Mutating a nanobody against LolA

The starting design is a 121-residue nanobody that sits mainly against the beta strands and loops of LolA, the outer membrane lipoprotein carrier protein from Bacteriovoracales. All structures here are predicted, and every binding outcome is inferred from them rather than measured.

Target sequence: MKKLLPILMISNMALGFVPRSFSTQYKQIVKNQLTGTPKESTGRFDYEYPGKLRLEQKGSDALVYVTNEKTTWISRDGFMPGDPAEIIIHKGSDKGLSNFFDLLKNGLKSNKNYKVKDGDNYSVLVFSETSVKSTGVVETKLTFKKGKKEFSNITSIDINYADGKVVKLELSNVKNESFQAKHFILNVPKNANVSYQ

Starting nanobody: EVQLVESGGGLVQPGGSLRLSCAASGFDPLAPGDGWFRQAPGQEREFVAAISWRTGSTDYSDSAEGRFTISRDNAKNTVYLQMNSLKPEDTGVYFCAREIQVRLFYDEVVWGQGTQVTVSS

Computed backbone of the complex, before any changes:
């Protein structure tokens, strides 16, 4: 009897390079736009194909970002007791990190969305004009631990956008996980200060 | 969109004081912080001060430290620059700036139109 087949097949189906759903910790190093000094942002994010992402940033720049195919939320709590949360809502999936992971399903092989340039411990994805128009991403660099170029071995992702913006993420503790659908919906408090885009 | 309007500039004698205000209006996104910059004629715009929305922590240029104070009134969505012990070298156009987060990992800076500060003996 084939008792475990459905469970194993689901985990390995279709997407190949990127798990259908995963969690990771991240570190972002950016330049403070006002002072010009480096700052670190840390947190975790959870992804589920297609287009679902929940990110929780820690510390003094704390925020919660949630997106799915229908809605995107960006939320920050108020500082003072009684201050409402500040929330931006817009319809549809954001052109961002969740969309980037959707495209990675094609892996480290050139395809209609990007060409791949390989190095020893890295791969550079150069996006097609069509993909640049739809995602805003021109180029990404994936850096790996020594060994196989597998998703779980990614140590950093550099994303170069068409407008010149660069996002550099260091990943750690990548785990395959399953999530409930409600995980990718933000519960908006009644007293929140909501802005729609 | 966010719009920033500076006020409080003017002519002052050396050793005097001015308080600049920057009021935000329009669609108000989540902002990580605010700052002040200045530009003298023929010079590049230079950093003066910044304040974090969440922590209230401040940062100053060497020339501003000890003389200028940045502060924020969250209820009025306004940021201030108190300038004391003003010197002729402080003369310039002072610009308010706000970081806004328009999407995940993607910040922009919004600038005001500027207010003139003139320190002359």
């Amino acid at each position: 009897m084939k008792k475990l087949l459905p469970i194993l097949m689901i985990s390995n189906m279709a997407l190949g390079f990127v798990p259908r759903s995963f969690s990771t910790q991240y570190k972002q190093i950016v330049k403070n736009q006002l002072t010009g000094t480096p700052k670190e942002s840390t947190g975790r994010f959870d992804y589920e194909y297609p287009g679902k992402l929940r990110l929780e940033q820690k510390g003094s720049d704390a925020l919660v970002y949630v997106t799915n195919e229908k809605t995107t939320w960006i939320s920050r709590d108020g500082f003072m007791p009684g201050d409402p949360a500040e929330i931006i809502i817009h319809k549809g999936s954001d052109k961002g990190l969740s969309n980037f992971f959707d495209l990675l399903k094609n892996g480290l092989k050139s395809n209609k969305n990007y060409k791949v340039k390989d190095g020893d411990n890295y791969s550079v994805l150069v996006f097609s004009e069509t993909s640049v128009k739809s995602t805003g991403v021109v180029e990404t660099k994936l850096t790996f631990k020594k060994g196989k170029k597998e998703f779980s071995n990614i140590t950093s992702i550099d994303i170069n956008y068409a407008d010149g913006k660069v996002v550099k993420l260091e990943l750690s503790n990548v785990k395959n996980e399953s999530f409930q659908a409600k995980h990718f919906i933000l519960n908006v408090p009644k007293n929140a200060n909501v802005s729609y885009q | 969109e966010v719009q920033l309007v500076e006020s409080g500039g003017g002519l002052v004698q050396p050793g005097g004081s001015l308080r600049l205000s920057c009021a935000a209006s329009g669609f108000d996104p989540l902002a990580p912080g605010d700052g002040w910059f200045r530009q003298a004629p023929g010079q590049e715009r230079e950093f003066v001060a910044a304040i974090s929305w969440r922590t209230g922590s401040t940062d100053y240029s060497d020339s501003a430290e000890g003389r200028f104070t940045i502060s924020r009134d969250n209820a009025k969505n306004t940021v201030y620059l108190q300038m004391n012990s003003l010197k002729p070298e402080d003369t310039g156009v002072y610009f308010c700036a706000r970081e806004i987060q328009v999407r995940l990992f993607y910040d922009e800076v919004v600038w005001g139109q500027g207010t003139q500060v003139t320190v002359s003996s």

Numbering runs sequentially along each chain and follows no antibody scheme. In the binder's CDR3, F105 nestles among target Y26, Q28, L55, L97, V167 and L169, while L104 lies against target L55 and Y65. Binder F37, F47, E99 and V109 gather around target L34. In CDR1, L30 rests on target I74, R76, E86 and I88, and in CDR2, R54 hydrogen bonds to the backbone of target D77. Each round mutates the current lead, and only an improvement is carried forward.

In round 1, L30W with E99D is expected to weaken binding. The bulky tryptophan reaches target L63 but leaves E86 and I88. The shorter aspartate still hydrogen bonds to target Q33, though no longer to its backbone. Either change could be responsible.

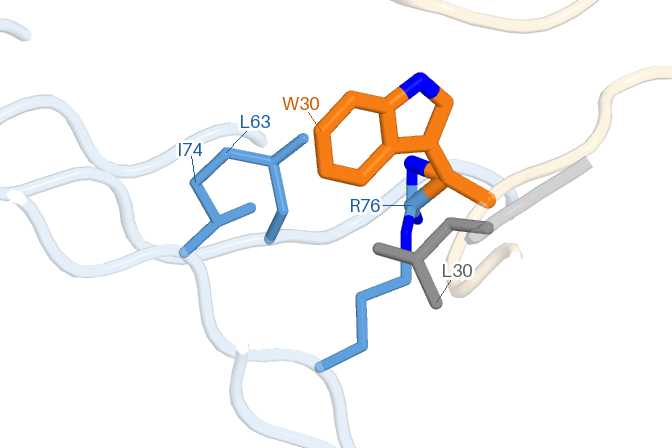
L30W near target L63, I74 and R76, with the old side chain gray, the new one orange and target residues blue. Dashes in these pictures mark polar contacts in a single prediction; only those that persist from model to model count as bonds in the text.

In round 2, introducing F105P is predicted to lower binding sharply. The binder can no longer be placed reliably. Proline removes the aromatic ring from a largely hydrophobic pocket and restricts the backbone, which this version of CDR3 apparently cannot accommodate.

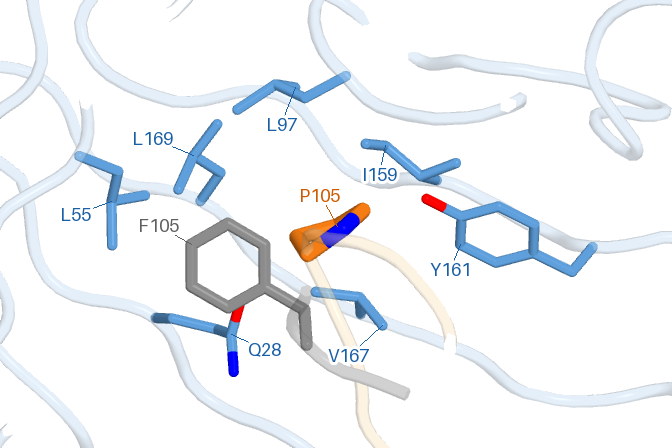
F105P with target Q28, L55, L97, Y161 and V167.

Round 3 assesses L30I; the modelled binder performs like the current lead. Isoleucine keeps target I74, R76 and I88 and loses E86, so a similar aliphatic side chain seems to serve equally well.

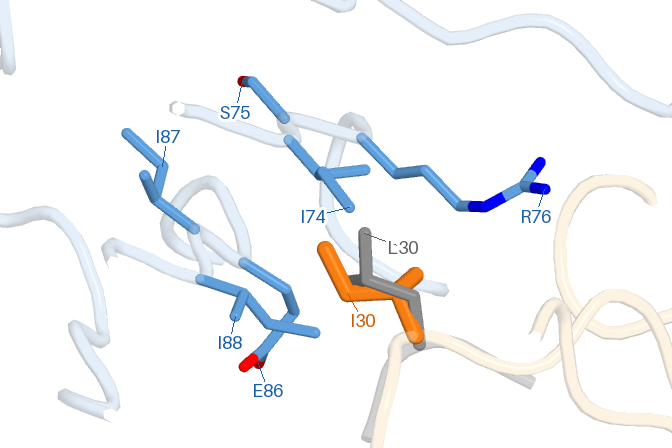
L30I beside target I74, R76, E86 and I88.

In round 4, F27H with F105L is expected to leave binding about as it is. In CDR1, H27 grazes target S195 and Q197, where F27 had no steady partner. Leucine gives up target L97 and V167 but keeps the rest of the pocket and adds a backbone hydrogen bond to target Q28, which may compensate.

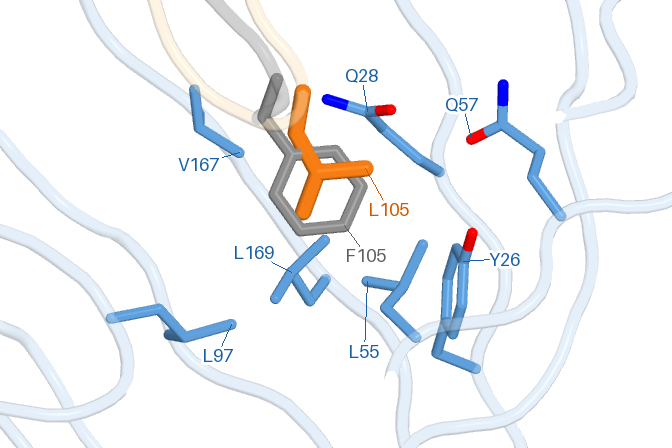
F105L among target Y26, Q28, L55 and L169.

In round 5, introducing D34M lowers predicted binding. Both side chains at this CDR1 position only brush target L34, so the contacts do not explain the loss.

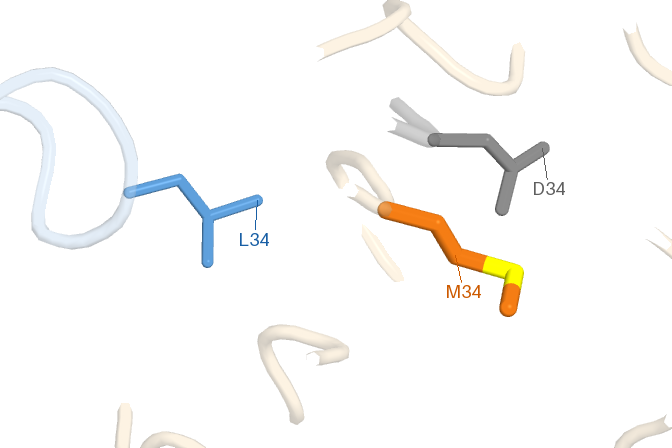
Binder mutation D34M beside target L34.

Round 6 assesses E99R; the modelled binder underperforms the current lead. Glutamate lies against target Q33 and L34 and hydrogen bonds to the Q33 backbone. Arginine yields no dependable placement, perhaps because its longer, positive side chain cannot accept that bond.

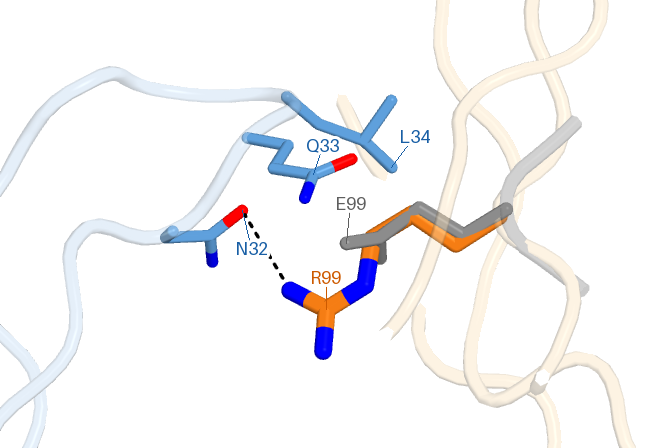
E99R with target N32, Q33 and L34.

In round 7, F27G with F105M is expected to weaken binding. Methionine stays in the pocket but loses target L55 and V167. Binder position 27 has no steady contact before or after, though glycine could loosen CDR1. The two effects cannot be separated.

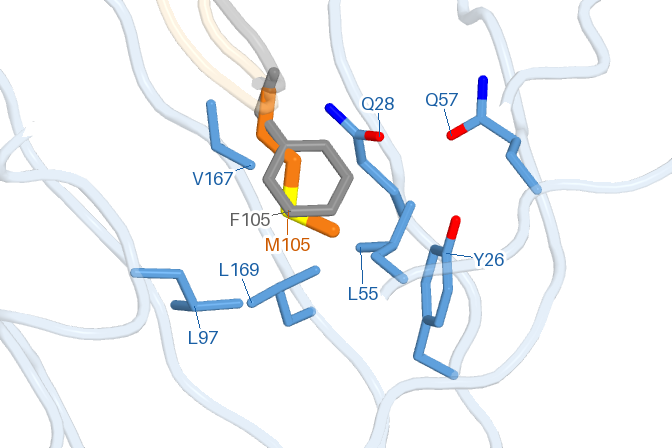
F105M among target Y26, Q28, L55, L97, V167 and L169.

In round 8, introducing P32W and A97M lowers predicted binding. Originally, P32 in CDR1 skims target R76, and A97 at the base of CDR3 skims target L34. The larger replacements may crowd their surroundings, but the complex is too uncertain to tell.

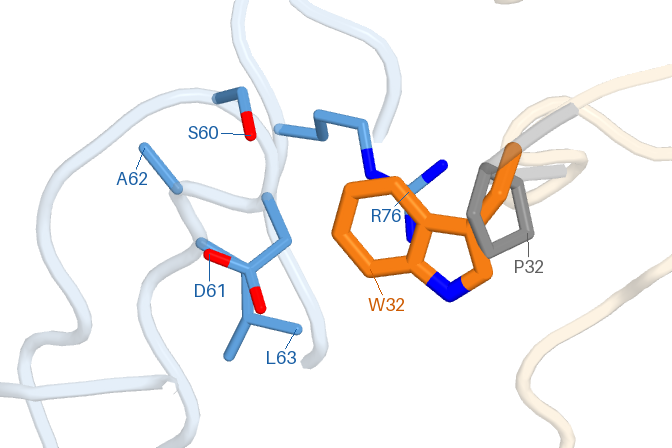
P32W near target S60, D61, L63 and R76.

Round 9 assesses D107Y; the modelled binder outperforms the current lead and replaces it. Aspartate at this CDR3 position offers only a backbone hydrogen bond to target K165. Tyrosine lies against target V30, Q33 and K39 and hydrogen bonds to D61, which binder P32 now also meets. A broad ring with a polar tip seems to suit this mixed surface.

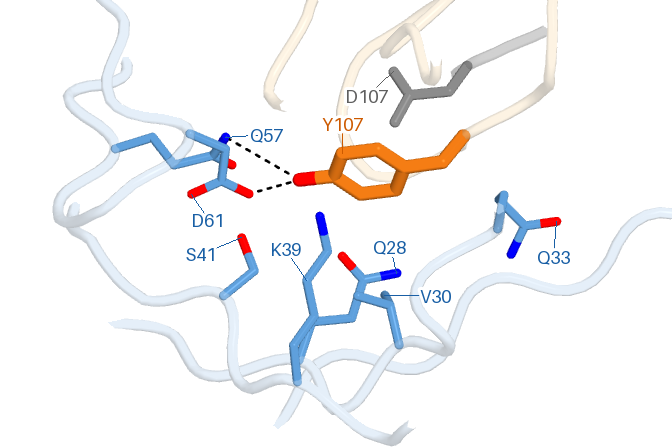
D107Y with target V30, Q33, K39 and D61.

In round 10, D28N is expected to leave binding essentially unchanged. This CDR1 residue loses a faint contact with target I88, and binder L30 slips off target I74. Neither contact appears essential.

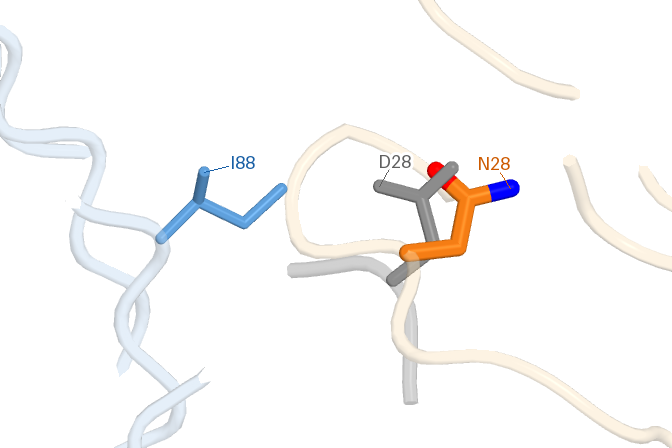
D28N beside target I88.

In round 11, introducing Y106F leaves predicted binding intact. Without its hydroxyl, this CDR3 ring keeps target K165 and adds Y161 and V167, while binder R103 forms a salt bridge with target D163. The added contacts bring no clear gain, so the mutation is not kept.

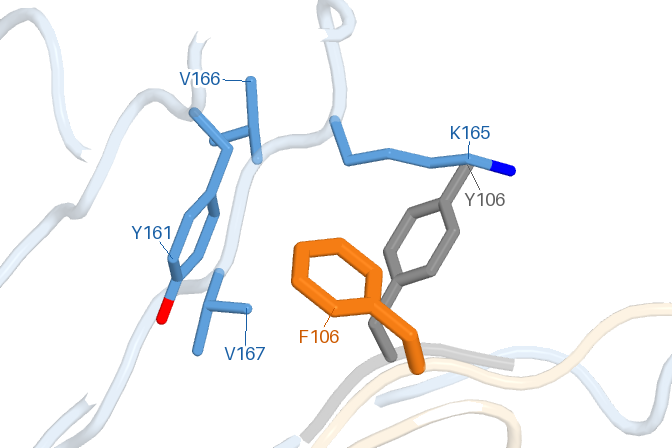
Y106F with target Y161, K165 and V167.

Round 12 assesses L30I with Y106T; the modelled binder outperforms the current lead, and both are kept. Isoleucine trades target L63 and I74 for R76 and E86, with a backbone hydrogen bond to R76. Threonine stays on target K165, now joined by binder E108, and binder R103 pairs with target D163. L30I alone was neutral before Y107 arrived, and Y106T is untested alone, so the credit goes to the pair.

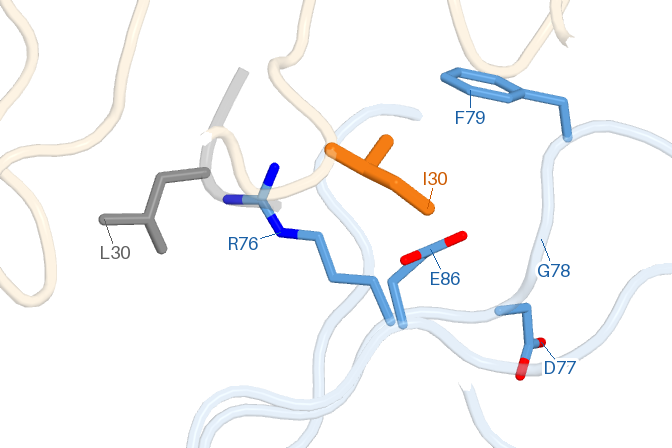
L30I near target R76, D77 and E86.

In round 13, F105S is expected to weaken binding greatly. Serine hydrogen bonds to target Q28 but loses all the ring's packing, and binder R103 switches from target D163 to D94. A small polar group probably leaves the hydrophobic surface poorly covered.

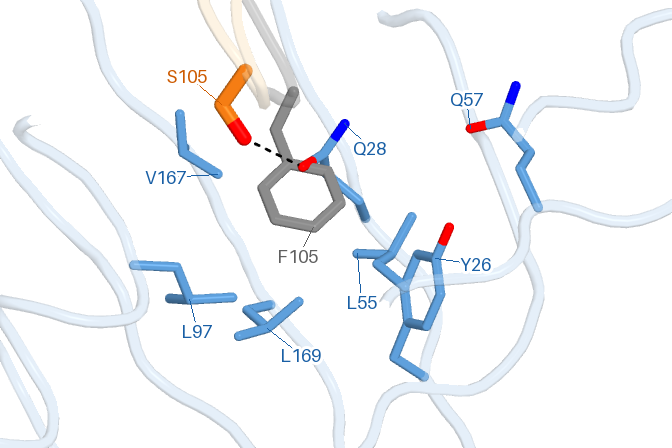
F105S among target Y26, Q28, L55, L97 and V167.

In round 14, introducing F105P raises predicted binding, and this design becomes the current lead. Proline leaves most of the pocket and rests on target Y161 and V167. The same mutation fared very badly in round 2, but the binder now carries I30, T106 and Y107. The contacts alone do not explain the gain; proline may stabilize a loop shape that its new neighbors allow.

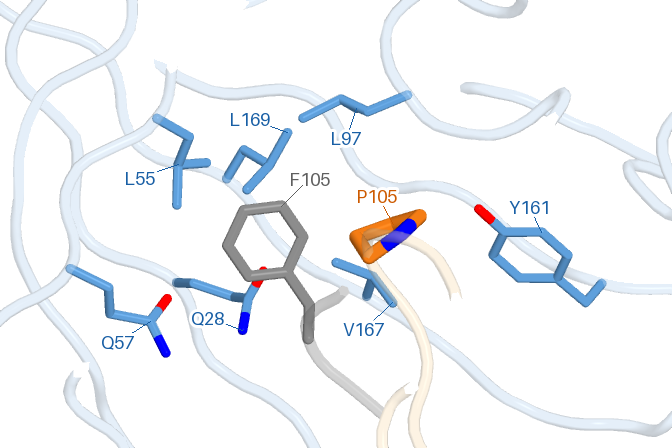
F105P with target Q28, L55, L97, Y161 and V167.

Round 15 assesses G35Q with L104N; the modelled binder falls far below the current lead and sits differently. In CDR1, glycine grazes target L34, whereas glutamine meets target F79. Asparagine keeps target Y65 and hydrogen bonds to D94, but loses leucine's contact with target L55 and its backbone bond to L97. Added bulk, lost hydrophobic packing or both may displace the binder.

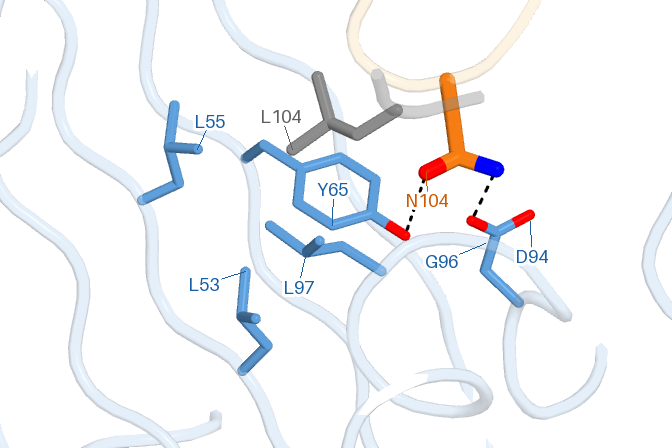
L104N near target L55, Y65, D94 and L97.

In round 16, P29N with G35R is expected to weaken binding greatly. The binder again shifts. In CDR1, proline's contact with target I88 gives way to a light touch of asparagine on Q197, and arginine reaches target F79. Both rounds that enlarge binder G35 alter the pose, suggesting little room there, although neither isolates it.

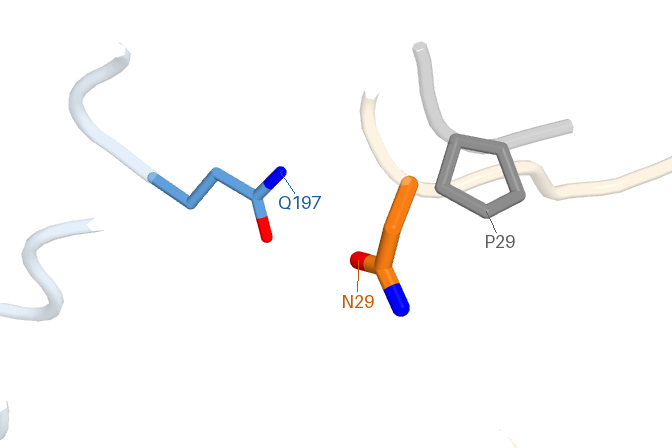
P29N beside target Q197.

In round 17, introducing D34I and R103G lowers predicted binding sharply, and no reliable complex emerges. Beforehand, binder D34 only brushes target L34, and R103 in CDR3 only brushes target Y65 and D94. Such slight contacts explain little; these residues may instead support the shapes of their loops.

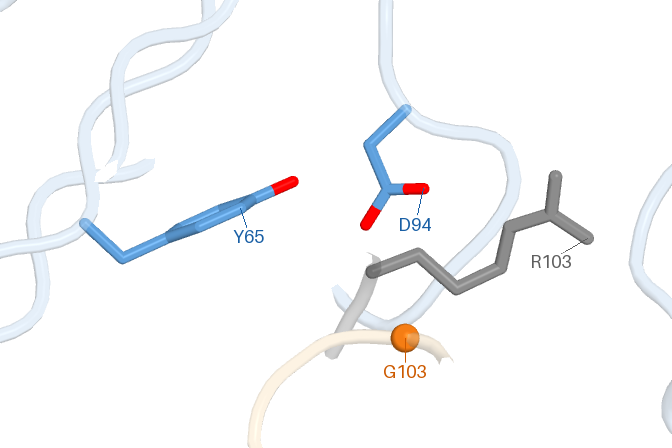
R103G with target Y65 and D94.

The best design overall comes from round 14 and carries L30I, F105P, Y106T and D107Y. It is predicted to bind far better than the start, with a confidently modelled interface.

Final nanobody: EVQLVESGGGLVQPGGSLRLSCAASGFDPIAPGDGWFRQAPGQEREFVAAISWRTGSTDYSDSAEGRFTISRDNAKNTVYLQMNSLKPEDTGVYFCAREIQVRLPTYEVVWGQGTQVTVSS

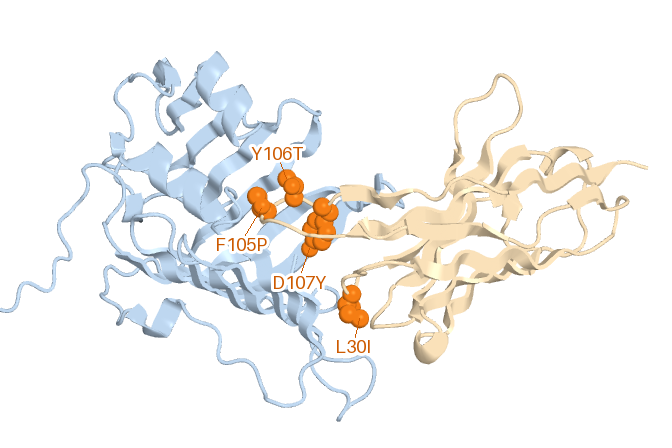
The final complex, with LolA pale blue, the nanobody pale orange and the mutated side chains as orange spheres.

Against this target, the predictions favor a CDR3 that combines nonpolar packing with well-placed hydrogen bonds. Binder L104 covers target L55 and Y65, P105 and T106 lie along target Y161, K165 and V167, and Y107 spans target V30 and K39 while bonding to Q57 and D61. Binder position 105 appears to need a nonpolar residue matched to its setting: phenylalanine serves in the original loop, and proline is favored only alongside the other retained mutations.

Around that core, the favored design has an aliphatic residue at binder position 30 against target R76, and glutamate at 99 bonding to target Q33 and K39. Binder F37, F47 and V109 around target L34, and R54 at target D77, persist but are never varied. The predictions argue against serine at binder position 105, arginine at 99 and a hydrophobic replacement for D34. More tentatively, since the evidence comes from paired mutations, they also discourage bulk at binder positions 32 and 35 and a polar residue at 104.